# Reading a nanobody interface on the HTH XrE protein

One aspartate stands out on the HTH XrE protein: it sits in a loop, where three residues from the starting nanobody's CDR2 converge on it.

Target sequence: MGLAKFRKDAGLTLHQLAAKSGVNYQKIWQIEHGVIKAENIALKTAKKLADALDCDPQDLLTPDNEE

Starting nanobody: QVQLVETGGGLVQPGGSLRLSCTASGFTSSIRQTRWVRQAPGKGLEWLSGILLRSGFTTYADSVKGRFTISRDNAKNTLYLQMNSLQPDDTAVYFCAAFARVYDSSSGRYSVRDYWGQGTQVTVSS

Structure prediction before any mutation:
Amino acid sequence: MGLAKFRKDAGLTLHQLAAKSGVNYQKIWQIEHGVIKAENIALKTAKKLADALDCDPQDLLTPDNEE
Amino acid sequence: QVQLVETGGGLVQPGGSLRLSCTASGFTSSIRQTRWVRQAPGKGLEWLSGILLRSGFTTYADSVKGRFTISRDNAKNTLYLQMNSLQPDDTAVYFCAAFARVYDSSSGRYSVRDYWGQGTQVTVSS
């Protein structure tokens, strides 16, 4: 369960999450598509995304490519 | 465990209103996100609206924006969906769903799990 699932179920586009979190939308895209592995997300970035999604940073560290 | 129970469905005439309720029980402090989803007969799931619990930030699908309002009473662990200007194509089973952080004893870790209620039927017909 990863960033894409949290974002989509909150009803946010990539652009909207970028605006809400202050994280560059291209970085969000890279995290969701596995270019940046979940375990390699900087703590500061994970905190910004988690605050925007009302979750904890550790909730976002699960890879999105898990099936 | 988290349990979700929807109530408030029923039969309503076109143009009418209904308010759905979703009451959470169990480990409710572990809930992260809550949302409303519907399924019309023979169709897939349609996300309608979500609310972020800490900030109260709300989102809506374009199909319901302006007609539906999501809200929450934290003291009662209850999620609401106020539905106005209902039309026949709003006929569906309406579900509430929540992400919750739960302990997974098989892995020895916490994980985020998706929980759904049983659904409540809304029928809009003359």

That aspartate is target Asp54. Numbering runs sequentially along each chain, without an antibody scheme, and mutations always refer to the binder. All structures and outcomes here are computed predictions about the interface, not measurements. Each variant is made from, and compared with, the best design so far, called the template.

## CDR2 at the Asp54 loop

The first variant, p.Leu52Tyr, replaces a CDR2 leucine resting against target Leu53 and Asp54. Predicted affinity stands far below the template's. No reliable binding pose emerges, so we can only infer that the ring fits this spot poorly.

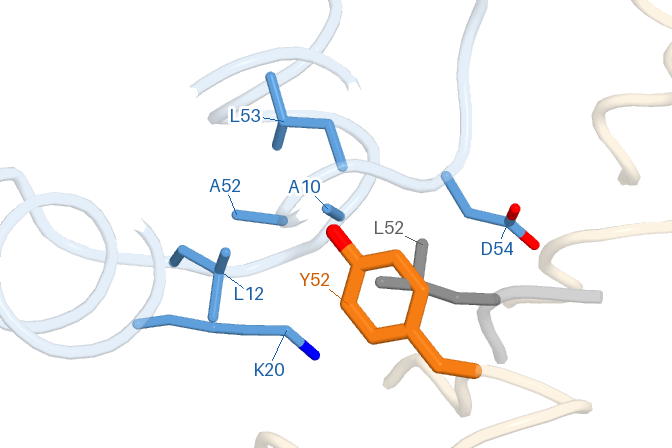
Mutation p.Leu52Tyr, old side chain gray and new orange, with target residues including Leu53 and Asp54 in blue. Throughout, dashed lines are the polar contacts of just the one model drawn; a bond that most other predictions lack is treated as absent in the text.

In p.Leu52Met/p.Ser55Tyr, that leucine changes along with Ser55, which hydrogen-bonds to target Asp54 through both backbone and side chain. Relative to the template, the pair makes a much poorer predicted binder. Its placement is uncertain, and either mutation could be responsible.

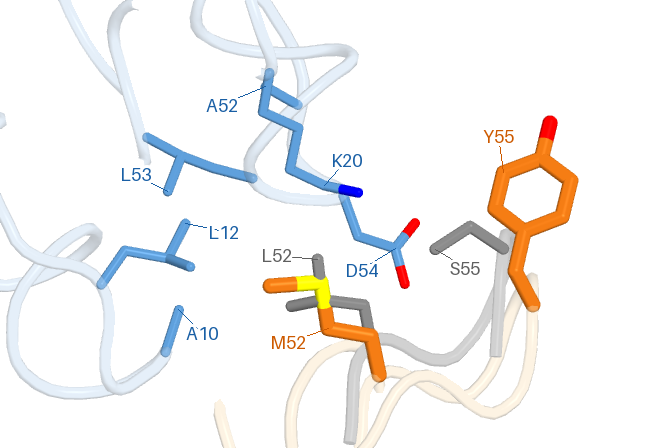
Mutations p.Leu52Met/p.Ser55Tyr, with target Lys20, Leu53 and Asp54.

## CDR1 and the edge of CDR3

Next comes p.Arg32Tyr/p.Ser111Val. In CDR1, Arg32 touches target Cys55 and forms salt bridges with Asp56 and Asp59; in CDR3, Ser111 has no lasting partner. When both mutations enter the template, predicted binding improves greatly, and both are carried forward.

Tyr32 lies against target Phe6 and Cys55 and hydrogen-bonds to Asp59, while Val111 meets target Asp64. Added packing plausibly outweighs the lost salt bridges, though neither mutation can be credited alone.

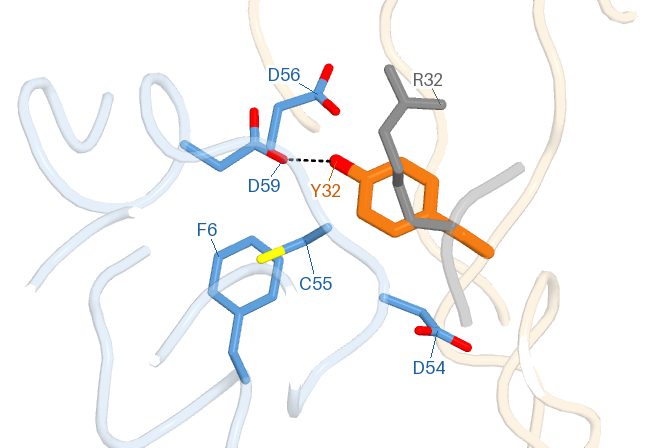
Mutation p.Arg32Tyr, with target Phe6, Cys55, Asp56 and Asp59.

## Packing and charge in CDR2 and CDR3

On this template, p.Leu52Tyr again replaces the leucine touching target Leu53 and Asp54. Basically, it pushes predicted binding sharply downward. Once more the complex cannot be modelled with confidence, suggesting a local misfit that persists across backgrounds.

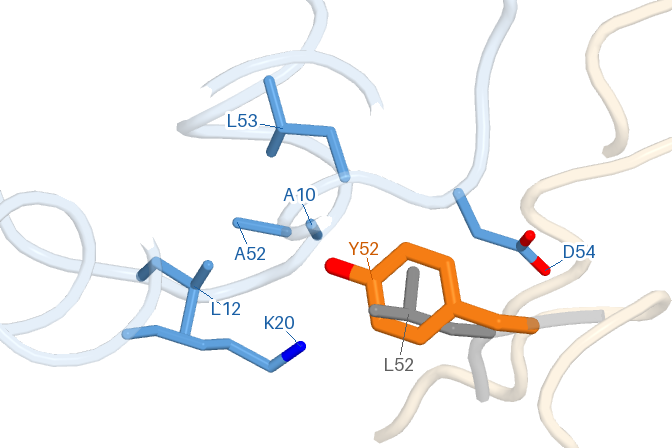
Mutation p.Leu52Tyr, with target Ala52, Leu53 and Asp54.

Consider p.Phe57Gln/p.Val112Met, which alters a CDR2 ring lying on target Lys20 and a CDR3 valine touching target Met1 and Asp59. It worsens predicted binding greatly. Gln57 hydrogen-bonds to target Lys20 and Met112 touches target Met1 and Phe6, but binder Leu52, Phe99 and Val111 each lose a contact. The pair may unsettle the wider packing.

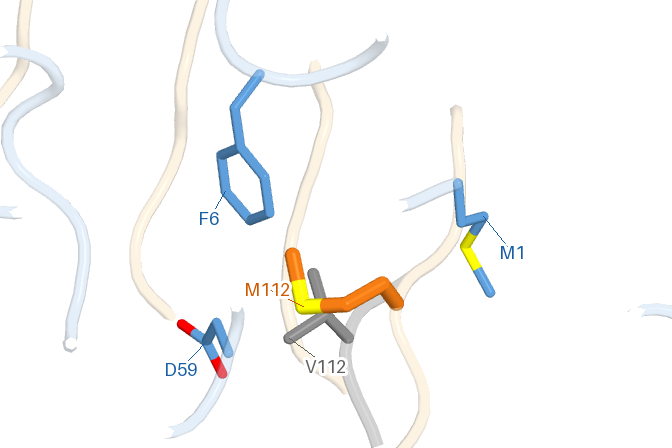
Mutation p.Val112Met, with target Met1, Phe6 and Asp59.

Variant p.Leu52Asp/p.Arg101Tyr changes the leucine beside target Asp54 and a CDR3 arginine salt-bridged to target Asp56 and Asp59. Computed affinity falls far below the template's, with no dependable pose. Adding an acid and removing a base probably suits this acidic patch poorly, although the two effects cannot be separated.

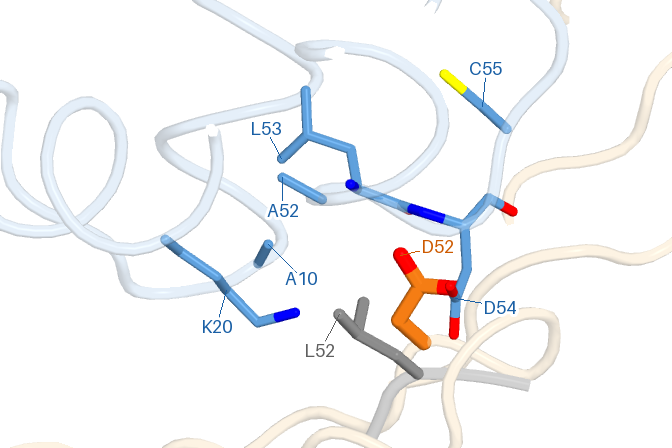
Mutation p.Leu52Asp, overlaid on the earlier design's pose, with target Leu53, Asp54 and Cys55.

With p.Arg54Lys, we replace a CDR2 arginine that touches target Asp54, hydrogen-bonds to the Cys55 backbone and pairs with Asp56. Relative to the template, this makes a poorer predicted binder. Lysine keeps only the Asp54 contacts. Charge alone seems insufficient: arginine's broad guanidinium group can serve two partners at once.

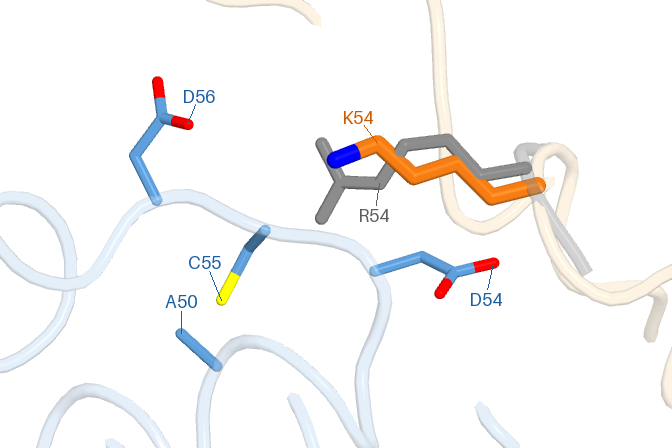
Mutation p.Arg54Lys, with target Asp54, Cys55 and Asp56.

## Around the target's N-terminal helix

Mutation p.Asp114Gln neutralizes a CDR3 aspartate that forms a salt bridge with target Lys5 but also lies near the like-charged Asp9. When it enters the template, predicted binding is greatly weakened. No trustworthy pose results; the attraction to Lys5 may matter more than any repulsion from Asp9.

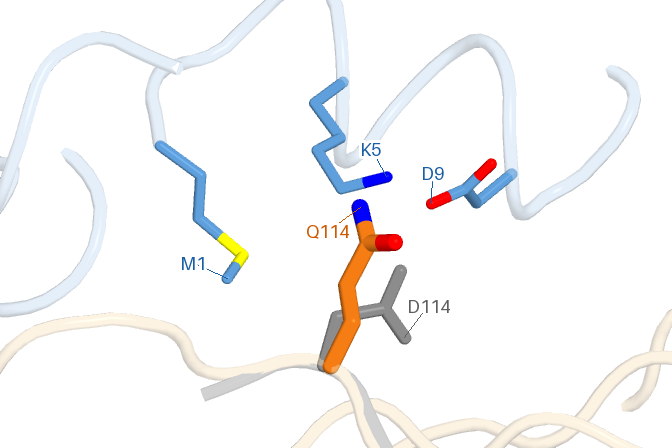
Mutation p.Asp114Gln, overlaid on the earlier design's pose, with target Met1, Lys5 and Asp9.

In p.Tyr32Lys/p.Asp114Met, the same partner of target Lys5 changes together with the tyrosine touching target Phe6, Cys55 and Asp59. The pair pushes expected binding steeply downward. The geometry is unresolved, but losing the aspartate could again contribute, as could losing the ring.

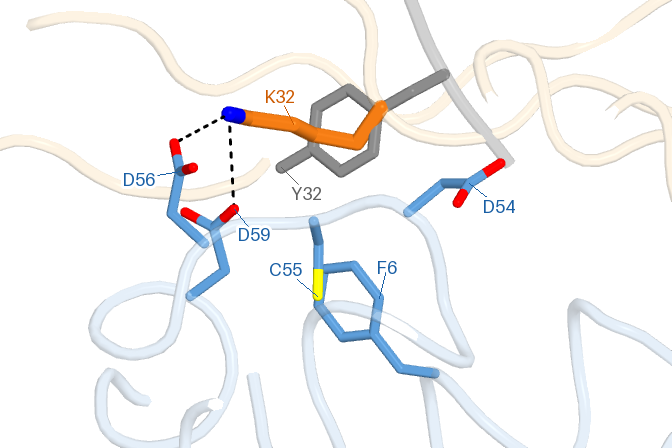
Mutation p.Tyr32Lys, with target Phe6, Cys55 and Asp59.

Consider p.Phe99Gln, at a CDR3 ring pressed against target Met1, Lys5, Phe6 and Asp9. It improves predicted binding and joins the template. Glutamine still touches Met1 and Phe6 and hydrogen-bonds to Asp9, while binder Tyr32 gains a hydrogen bond to target Asp56. A smaller side chain may let the neighbouring loops settle better.

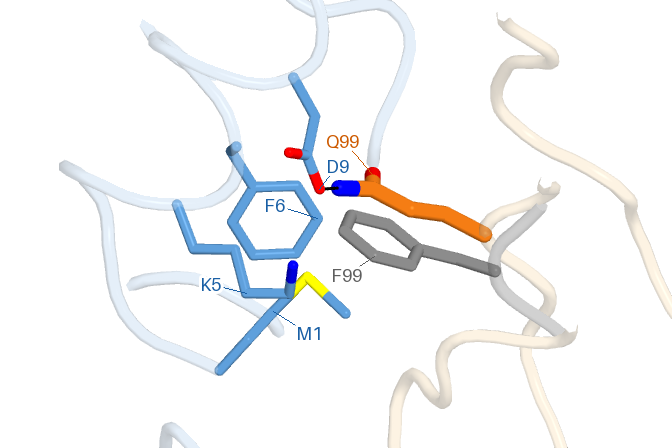
Mutation p.Phe99Gln, with target Met1, Lys5, Phe6 and Asp9.

## The target's aspartates and C-terminal tail

Variant p.Arg35Lys/p.Arg54Tyr exchanges two arginines, salt-bridged to target Asp9 and Asp56 respectively. Modelled affinity stands far below the template's. Lys35 keeps its bridge, whereas Tyr54 loses target Cys55 and Asp56, and binder Tyr32 and Arg101 also let go of Asp56. That abandoned aspartate is a likely cause, though neither mutation is isolated.

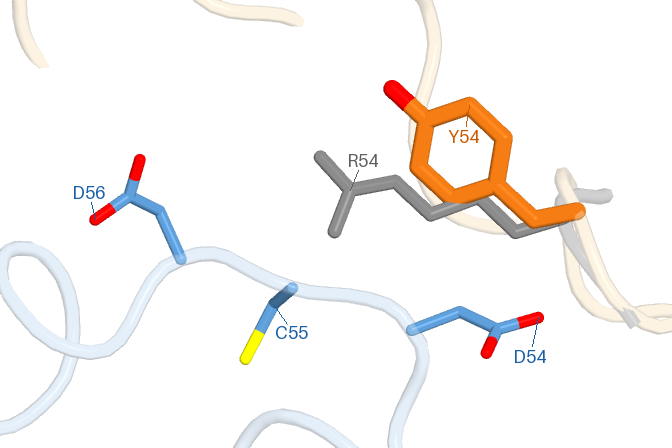
Mutation p.Arg54Tyr, with target Asp54, Cys55 and Asp56.

Mutation p.Val111Asn replaces the valine leaning on target Asp64. Relative to the template, it makes a roughly equivalent predicted binder, so valine stays. Asparagine adds a hydrogen bond to Asp64, perhaps offset by the lost links from binder Arg101 to target Asp56 and from binder Arg109 to target Thr62.

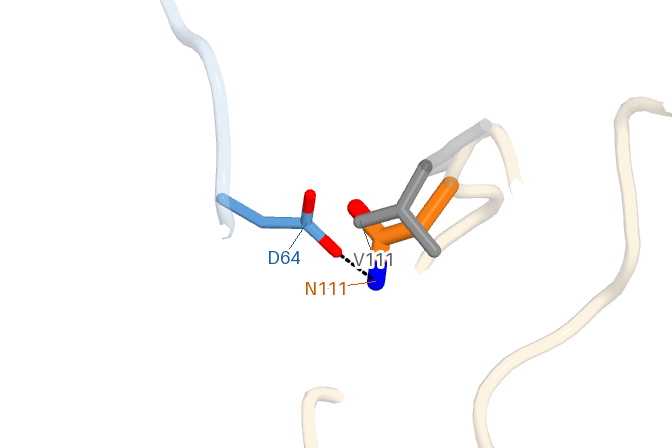
Mutation p.Val111Asn, with target Asp64.

In p.Gln33Ala/p.Arg109Ser, the original glutamine touches target Asp9 and the arginine hydrogen-bonds to the backbone of target Thr62. When both are shortened, predicted binding is greatly weakened. Ala33 only grazes Asp9, Ser109 has no stable partner, and binder Tyr32 loses its hydrogen bonds. The short side chains probably lack the necessary reach.

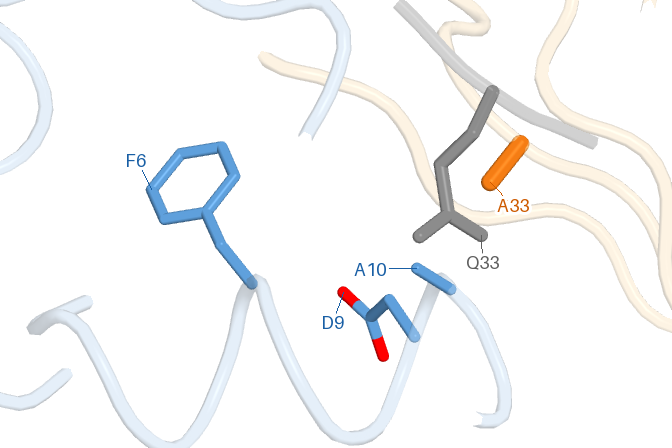
Mutation p.Gln33Ala, with target Phe6, Asp9 and Ala10.

## CDR1 and CDR3 beside the helix

Mutation p.Thr34Glu changes a CDR1 residue with no persistent target contact. Basically, it pushes predicted binding upward, and it is carried forward. Glu34 has no steady partner either, but neighbouring Gln33 gains packing and a hydrogen bond to the backbone of target Ala10. The effect may be indirect, through the loop's position.

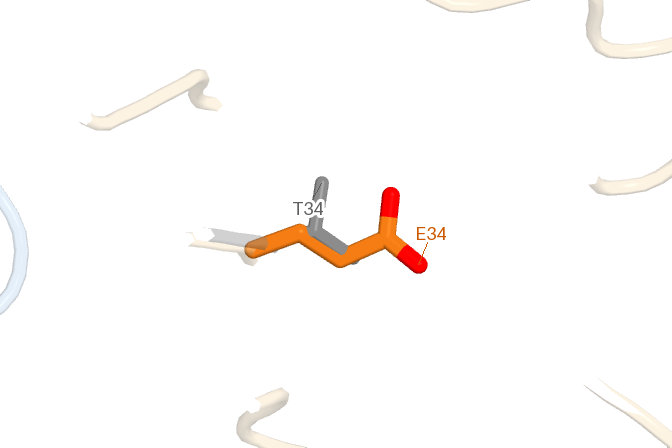
Mutation p.Thr34Glu, with no target residue near enough to draw.

Consider p.Gln99Ile, at the glutamine touching target Met1 and Phe6 and hydrogen-bonding to Asp9. It tends to leave predicted binding alone, and glutamine stays. Isoleucine contacts all three without the hydrogen bond, suggesting that the earlier gain over phenylalanine owes more to size or shape than to polarity.

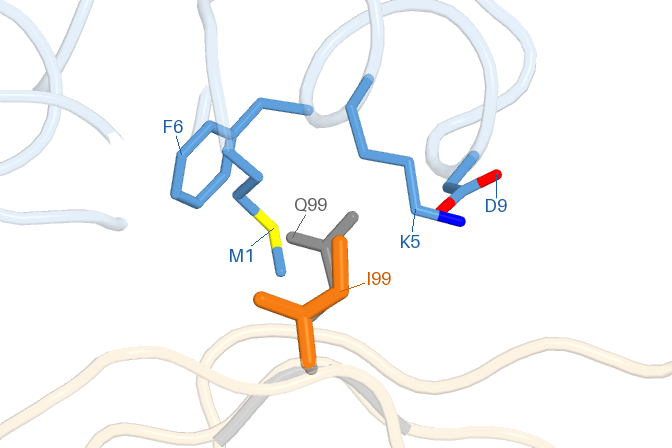
Mutation p.Gln99Ile, with target Met1, Phe6 and Asp9.

## The flanks of CDR2

Mutation p.Leu53Ile reshapes the binder's own Leu53, which only brushes target Asp54. Expected affinity stands about level with the template's, and leucine stays. Isoleucine is equally peripheral, which probably explains the tolerance, although binder Arg113 picks up a contact with target Glu66.

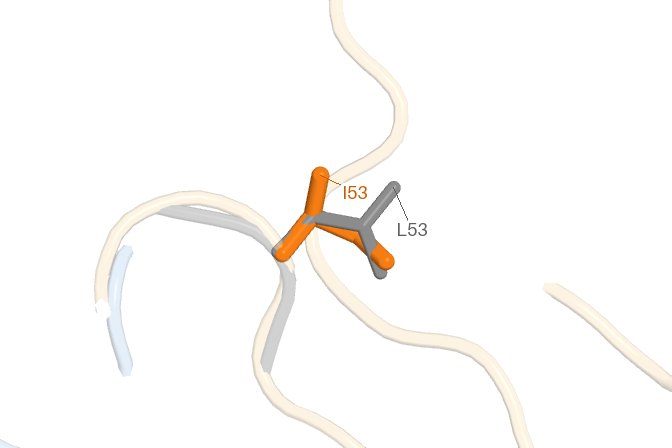
Mutation p.Leu53Ile, with no target residue near enough to draw.

Mutation p.Phe57Asp puts an acid in place of the ring lying against target Leu12 and Lys20. Relative to the template, it makes a poorer predicted binder. Asp57 forms a salt bridge with Lys20 but gives up the packing, and binder Gln33 loses target Phe6 and Ala10. An exposed ion pair apparently cannot replace this nonpolar contact.

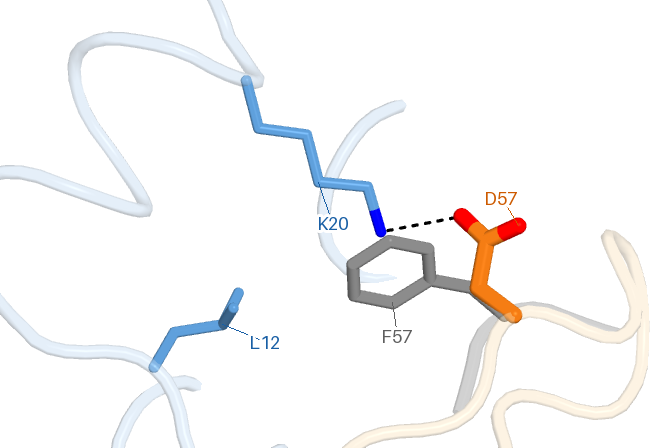
Mutation p.Phe57Asp, with target Leu12 and Lys20.

## The whole interface

The best design carries p.Arg32Tyr/p.Thr34Glu/p.Phe99Gln/p.Ser111Val. It is predicted to bind far better than the start, with a confidently modelled interface.

Final sequence: QVQLVETGGGLVQPGGSLRLSCTASGFTSSIYQERWVRQAPGKGLEWLSGILLRSGFTTYADSVKGRFTISRDNAKNTLYLQMNSLQPDDTAVYFCAAQARVYDSSSGRYVVRDYWGQGTQVTVSS

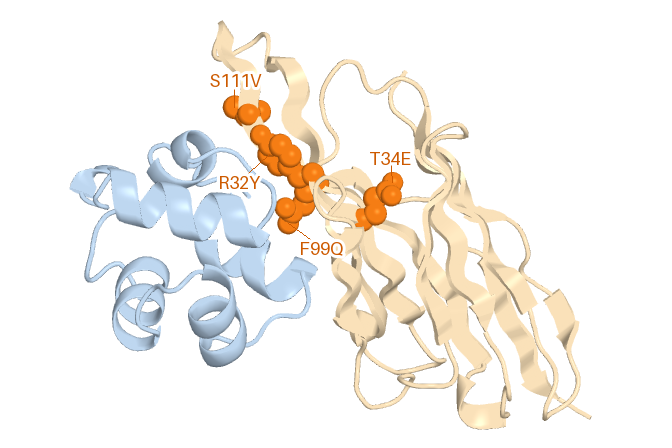
The final complex, with the target pale blue, the binder pale orange and side chains that differ from the start as orange spheres.

Around target Asp54, Asp56 and Asp59, the predictions favor positive charge and hydrogen-bond donors: binder Arg54 most clearly, with Tyr32, Ser55 and Arg101 supported by paired mutations. They also favor nonpolar packing from binder Leu52 and Phe57.

Along the N-terminal helix, the favored design matches charges, with binder Asp114 opposite target Lys5 and binder Arg35 opposite target Asp9. The binder does best with a medium-sized glutamine or isoleucine at 99, Val112 nearby, and Glu34 beside Gln33. Its position 53 tolerates isoleucine, and 111 asparagine.

The predictions disfavor tyrosine at binder position 52, lysine at 54, a neutral side chain at 114, and trading the ring at 57 for a polar contact.